# Mutating a nanobody against a Micrococcales NUDIX hydrolase

The target is a NUDIX hydrolase from Micrococcales.

Target sequence: MSAESFEQPLVSVDVVPLHLGADGTLRVTLGPRQFAPHLGEPALPGVLMGRERSVEAAARALRTKTGIEAEVLLRDVGVFDSPARDPRGPTMAVTKLALGPARDLAPGPPALAVPVAALGPLPFDHAAMIAAAVRSLAAQIWQDREMARALLGAEFTTRTATALQRELEQAAGQAVRADASNMKRRLLATGWVRPTDRVALPEGATGRPSTVWEWEPGTA

Starting nanobody, numbered sequentially along the chain: QVQLQESGGGLVQAGGSLRLSCAASGTSISSYVGGWYRQAPGKEREFVATISSGGRTLYADSVKGRFTISRDNAKNTVYLQMNSLKPEDTAVYYCAVTRFNASSPPGQKAYWGQGTQVTVSS

Predicted structure:
Amino acid sequence: MSAESFEQPLVSVDVVPLHLGADGTLRVTLGPRQFAPHLGEPALPGVLMGRERSVEAAARALRTKTGIEAEVLLRDVGVFDSPARDPRGPTMAVTKLALGPARDLAPGPPALAVPVAALGPLPFDHAAMIAAAVRSLAAQIWQDREMARALLGAEFTTRTATALQRELEQAAGQAVRADASNMKRRLLATGWVRPTDRVALPEGATGRPSTVWEWEPGTA
Amino acid sequence: QVQLQESGGGLVQAGGSLRLSCAASGTSISSYVGGWYRQAPGKEREFVATISSGGRTLYADSVKGRFTISRDNAKNTVYLQMNSLKPEDTAVYYCAVTRFNASSPPGQKAYWGQGTQVTVSS
């Protein structure tokens, strides 16, 4: 029996592009849908995989649907295969998380960088994909140096790291417990970063400046 | 039970203005994202505007500069001020309120109004 005789769902690759706003808010990049159904509605970038590898399809989705052309960190999130998820026909989505700085993940119109806390209704099962991506990030960020570095950047403040952790807790439906003190302990426990003797106040923030952290010189 | 009631639609001449209202009942919407969507005959529903619980706004390119979304949490209401209306704005306008929560399947709670007709004549 050849593979051509089996009915198979189409395979899409959908990407959840996340970056951190200067105020510590977690933001997702959406593009306007280019086809029915939901024409013009903000949606996750996604493409049919065809003959590509999933990472190549992810890059094409980012470029063609949101204008993101930079190389960005990719991680697998999961598979979304509900039979009715796409009204056009059976489709299995391989979903990836993309992380990077705003300059790479928020290219501007027609793409929209929306705070996760400010998401409106989304087409298909895209809300479920973002939820899974946020849960994955919340579970792994302090165990995956590349994730943390991609999201926090070369330097960051305790205020920014605390805001990020609080946003992840809130969005993942956990009790919001992060504060400056327990965040400092967590940062030190990673062994990835160290406090400097500098303080900074992130753009647009009010209140007291907080400690600037930098990454320990890299091991390969 | 959350219910949304749109009002303020109607017939207006091109270049005119309308203000849509979306009054919510059954719960406070102060923690929800408010939004407006529209559907013209024979077309898919499309995004118009959203406003976060903190007041940040997003607009579709086709309405940016002409439409303003706002909210009044004391009145549990979301508004859409539509200026410089064009025949292309003719549609049924739907209000939605949503709250994203990764622990609440399907990751988002959304409620929709039944819609209000806006007709812009040339």

Every structure and binding effect described here is predicted by computation, not measured.

## Candidate 1: leucine in place of Ala96

With leucine at this CDR3 position, the modelled interface deteriorates. Ala96 rests against target Pro121, whereas the leucine candidate cannot be placed reliably, so its contacts offer no explanation. The starting design remains the running best.

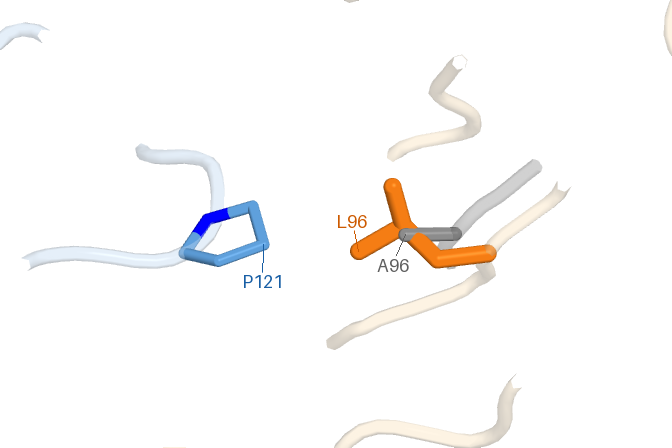
Leucine in place of Ala96 near target Pro121, with the old side chain gray, the new one orange and the target blue. Dashes in these pictures mark polar contacts in a single prediction; the text counts only contacts that most of the models share.

## Candidate 2: methionine in place of Phe100

Methionine here in CDR3 improves the modelled interface and joins the running best. Phe100 touches target Val116, Leu119, Ile130 and Ala131; methionine keeps only Ile130 and Ala131. Binder Thr50 gains a hydrogen bond to the backbone of target Ala118, while binder Ala102 loses one with target Ala171. The flexible side chain may let the nanobody settle differently.

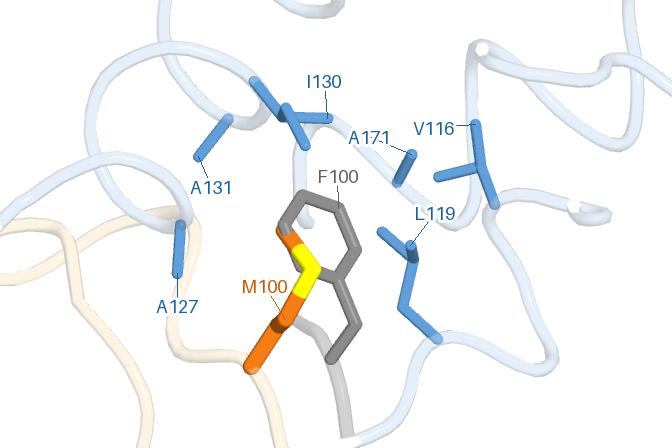
Methionine in place of Phe100, with target Val116, Leu119, Ile130 and Ala131.

## Candidate 3: proline in place of Val33, aspartate in place of Thr50, phenylalanine in place of Pro106, methionine in place of Gln108

Under these mutations, the modelled interface deteriorates sharply. No reliable pose emerges. In the running best, Val33 meets target Ala118 and Leu119, Pro106 meets target Ala128, and Thr50 and Gln108 hydrogen-bond to the target backbone. Methionine cannot reproduce glutamine's bonds, but no single mutation can be blamed.

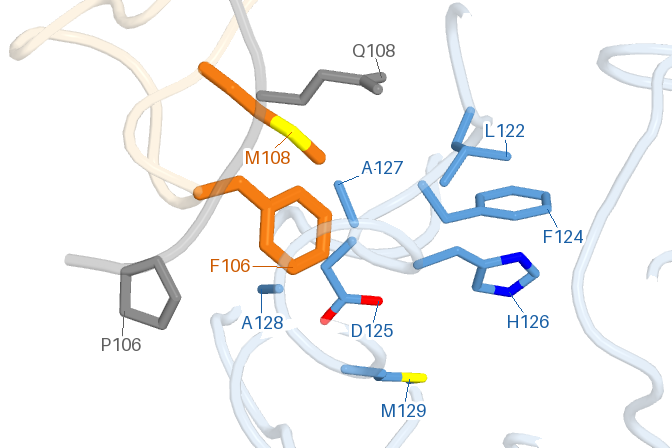
Phenylalanine in place of Pro106 and methionine in place of Gln108, overlaid on the earlier pose near target Leu122, Ala127 and Ala128.

## Candidate 4: valine in place of Leu58

The modelled interface improves greatly with valine at this CDR2 position, and the mutation is kept. Leucine contacts target Val114 and Pro115; valine adds target Leu112, although binder Thr98 loses its hydrogen bond to target Leu119. The shorter, branched side chain probably fits this hydrophobic strand more closely.

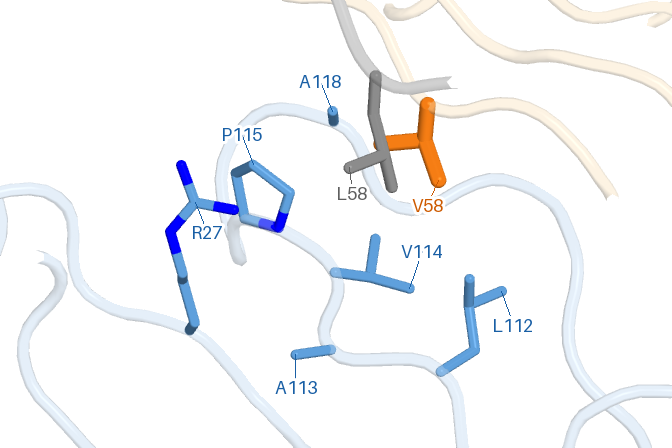
Valine in place of Leu58, with target Leu112, Val114 and Pro115.

## Candidate 5: leucine in place of Arg56, threonine in place of Val58, serine in place of Thr98, aspartate in place of Ser104

Together, these mutations make the modelled interface deteriorate severely. They remove Arg56's salt bridge to target Asp23 and put a hydroxyl where Val58 meets the hydrophobic strand. They also alter CDR3 residues that touch target Gly120 and graze target Arg135. Without a dependable pose, the cause stays unresolved.

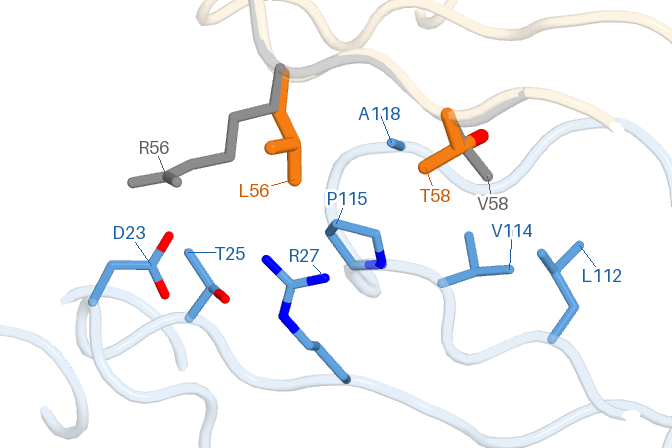
Threonine in place of Val58 and leucine in place of Arg56, overlaid on the earlier pose near target Asp23, Thr25 and Val114.

## Candidate 6: methionine in place of Gly107

Given methionine at this CDR3 position, the modelled interface deteriorates. Glycine only brushes target Ala127, Ala128 and Ala131, and methionine finds no lasting contact. Binder Met100 loses target Ala131 and binder Ala102 loses target Ala172, suggesting that the loop shifts.

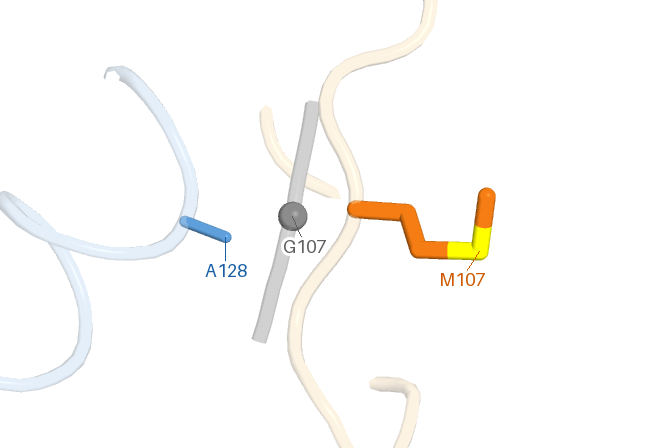
Methionine in place of Gly107, near target Ala128.

## Candidate 7: valine in place of Gly107

With valine in the same position, the modelled interface also deteriorates. Valine makes no stable contact, and the same neighboring contacts disappear. In both candidates, binder Thr98 regains contact with target Leu119 and Pro121, which apparently does not compensate.

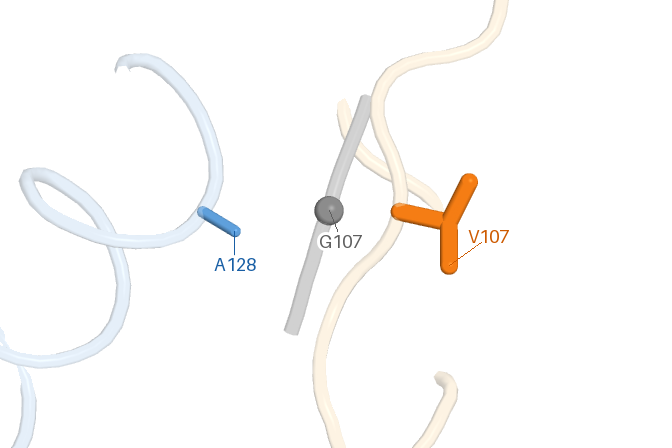
Valine in place of Gly107, near target Ala128.

## Candidate 8: threonine in place of Val33, serine in place of Val58, leucine in place of Met100, threonine in place of Ala102

The modelled interface deteriorates markedly with this combination, and the pose becomes uncertain. Both valines cover nonpolar target residues, including Ala118 and Val114, where hydroxyls may be costly to bury. The CDR3 mutations, beside target Ala127, Ala131 and Ala172, could contribute too.

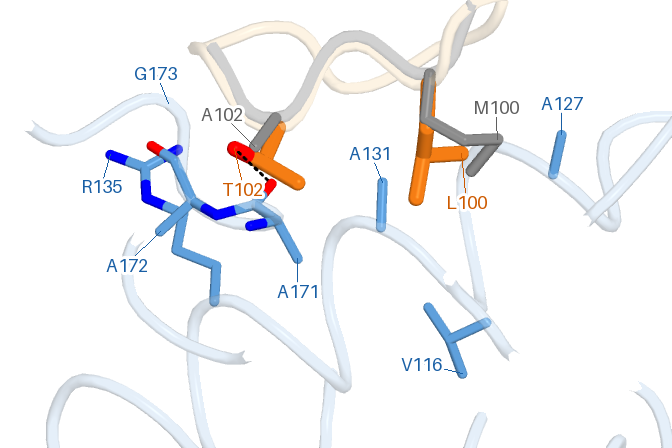
Threonine in place of Ala102 and leucine in place of Met100, with target Ala127, Ala131 and Ala172.

## Candidate 9: aspartate in place of Gly107

Aspartate here makes the modelled interface deteriorate steeply. It finds no steady partner, and binder Gln108 loses its hydrogen bond to the backbone of target Leu122. The loop may need glycine's backbone freedom, with an unpaired charge adding a further penalty.

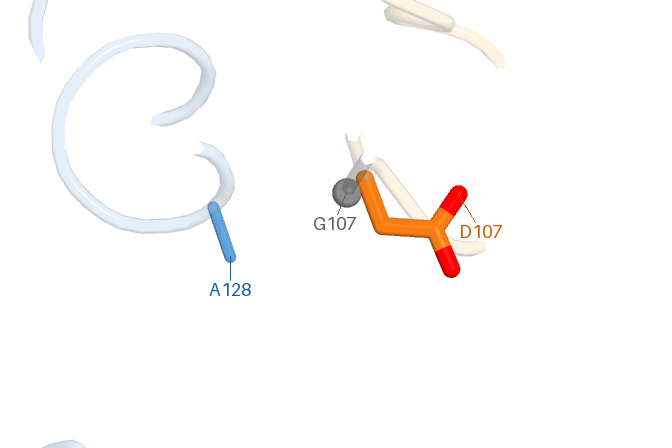
Aspartate in place of Gly107, near target Ala128.

## Candidate 10: serine in place of Pro106

With serine at this CDR3 position, the modelled interface improves, giving a new running best. Proline lies against target Ala128, Ala131 and Ala132; serine instead forms a backbone-to-backbone hydrogen bond with Ala128. A less constrained loop may meet the helix better, even though binder Val58 loses contact with target Leu112 and Val114.

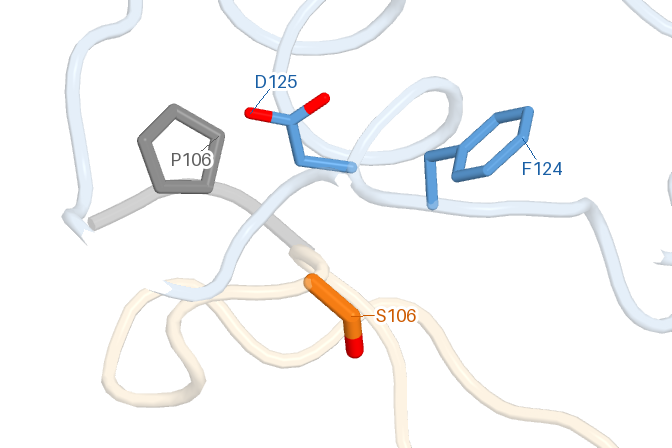
Serine in place of Pro106, with the old binder overlaid on the new pose near target Phe124 and Asp125.

## Candidate 11: leucine in place of Thr98

Leucine at this CDR3 position causes a large deterioration of the modelled interface. Both side chains touch target Gly120 and Pro121. However, binder Gln108 loses target Pro121 and its hydrogen bond to target Leu122, and binder Met100 loses target Ala127. The added bulk seems to displace its neighbors.

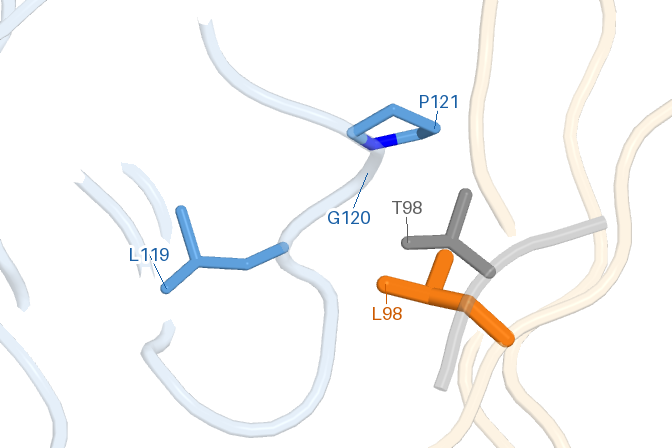
Leucine in place of Thr98, with target Leu119, Gly120 and Pro121.

## Candidate 12: threonine in place of Ser52, asparagine in place of Arg56, alanine in place of Thr98, threonine in place of Gly107

When these mutations are combined, the modelled interface deteriorates greatly. Binder positions 52 and 98 keep their partners, but asparagine loses arginine's contacts with target Thr25 and Pro115 and its salt bridge to target Glu167. Binder Thr107 makes no lasting contact, and Ser106 beside it loses its backbone hydrogen bond. This fits a need for glycine, although the effects cannot be separated.

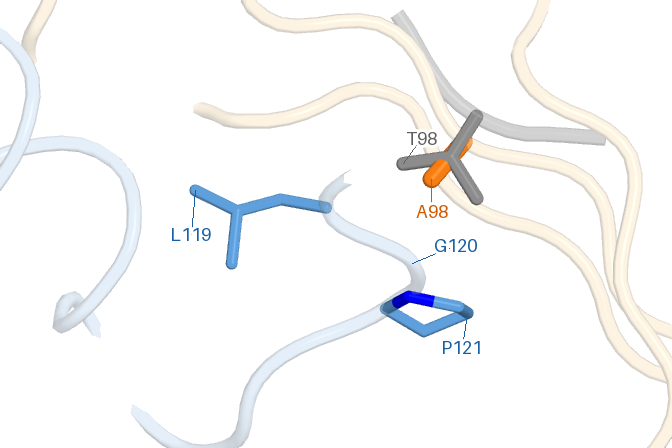
Alanine in place of Thr98, with target Leu119, Gly120 and Pro121.

## Candidate 13: leucine in place of Ser52

The modelled interface deteriorates sharply with leucine at this CDR2 position. Serine sits against target Ala118, while the leucine candidate has no trustworthy pose. Space here may be tight.

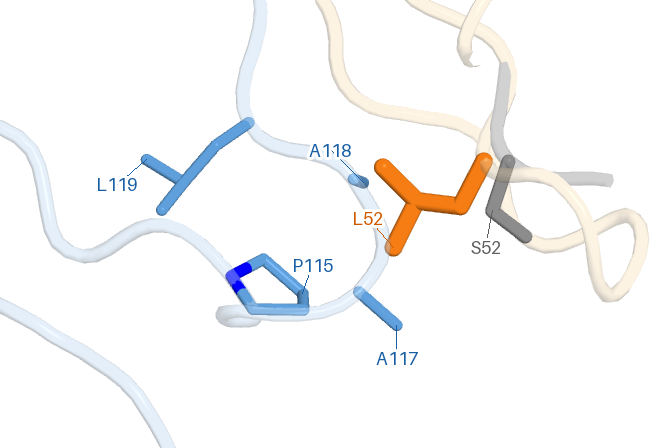
Leucine in place of Ser52, overlaid on the earlier pose near target Ala117 and Ala118.

## Candidate 14: valine in place of Ser52

With valine instead, the modelled interface again deteriorates severely, and the nanobody cannot be placed with confidence. Valine is only modestly larger than serine, so even slight branching, or loss of the hydroxyl, may be unwelcome beside target Ala118.

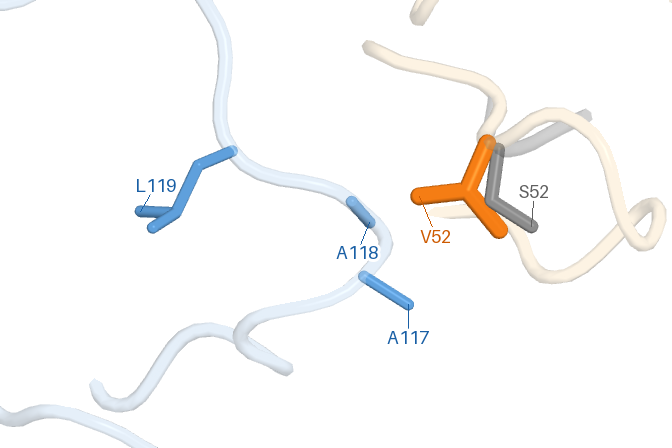
Valine in place of Ser52, overlaid on the earlier pose near target Ala117, Ala118 and Leu119.

## Candidate 15: threonine in place of Ser31, glutamate in place of Arg56, phenylalanine in place of Ala96, serine in place of Ala110

Under these mutations, the modelled interface improves, and all are kept. Phe96 covers target Gly120 as well as Pro121, plausibly because a flat ring suits this proline-containing loop. Ser110 only grazes that proline, which Ala110 rested against, and CDR1 position 31 has no stable contact before or after. Glu56 gives up arginine's salt bridge and approaches the like-charged target Asp23, which looks unfavorable. Elsewhere, binder Tyr37 shifts from target Pro121 to Glu41, and binder Phe47 gains target Pro42. The benefit can be assigned only to the whole set.

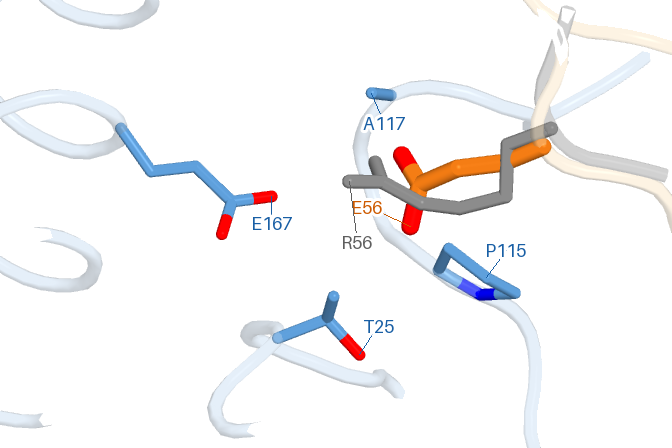
Glutamate in place of Arg56, with target Thr25, Pro115, Ala117 and Glu167.

## The resulting design

Candidate 15 is the overall best, with a confidently modelled interface that improves greatly on the start. It carries Thr31, Glu56, Val58, Phe96, Met100, Ser106 and Ser110.

Final sequence: QVQLQESGGGLVQAGGSLRLSCAASGTSISTYVGGWYRQAPGKEREFVATISSGGETVYADSVKGRFTISRDNAKNTVYLQMNSLKPEDTAVYYCFVTRMNASSPSGQKSYWGQGTQVTVSS

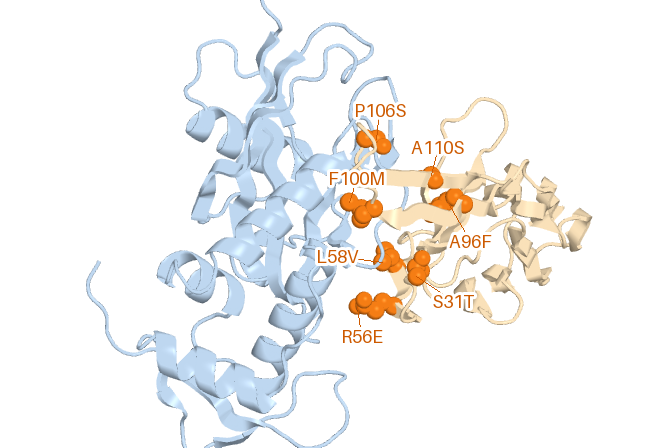
The final complex, with the target pale blue, the binder pale orange and side chains that differ from the start as orange spheres.

## What this target wants from a binder

The predictions favor close packing and backbone hydrogen bonds along the target loop from Ala117 to Leu122. Binder Val33 and Ser52 meet target Ala118, while binder Phe96, Thr98 and Trp112 surround target Pro121. The polar side chains of binder Thr50 and Gln108 bond to the loop's backbone.

On either side, they favor compact, hydrophobic valine at binder position 58 against the target strand, and flexible methionine at 100 and serine at 106 against the target helix. Phenylalanine at 96 is supported only in combination, and leucine alone is disfavored there.

The predictions also favor keeping binder Ser52, Thr98 and Gly107. They argue against larger hydrophobic residues at 52, leucine's bulk at 98, and every side chain tried at 107, especially aspartate.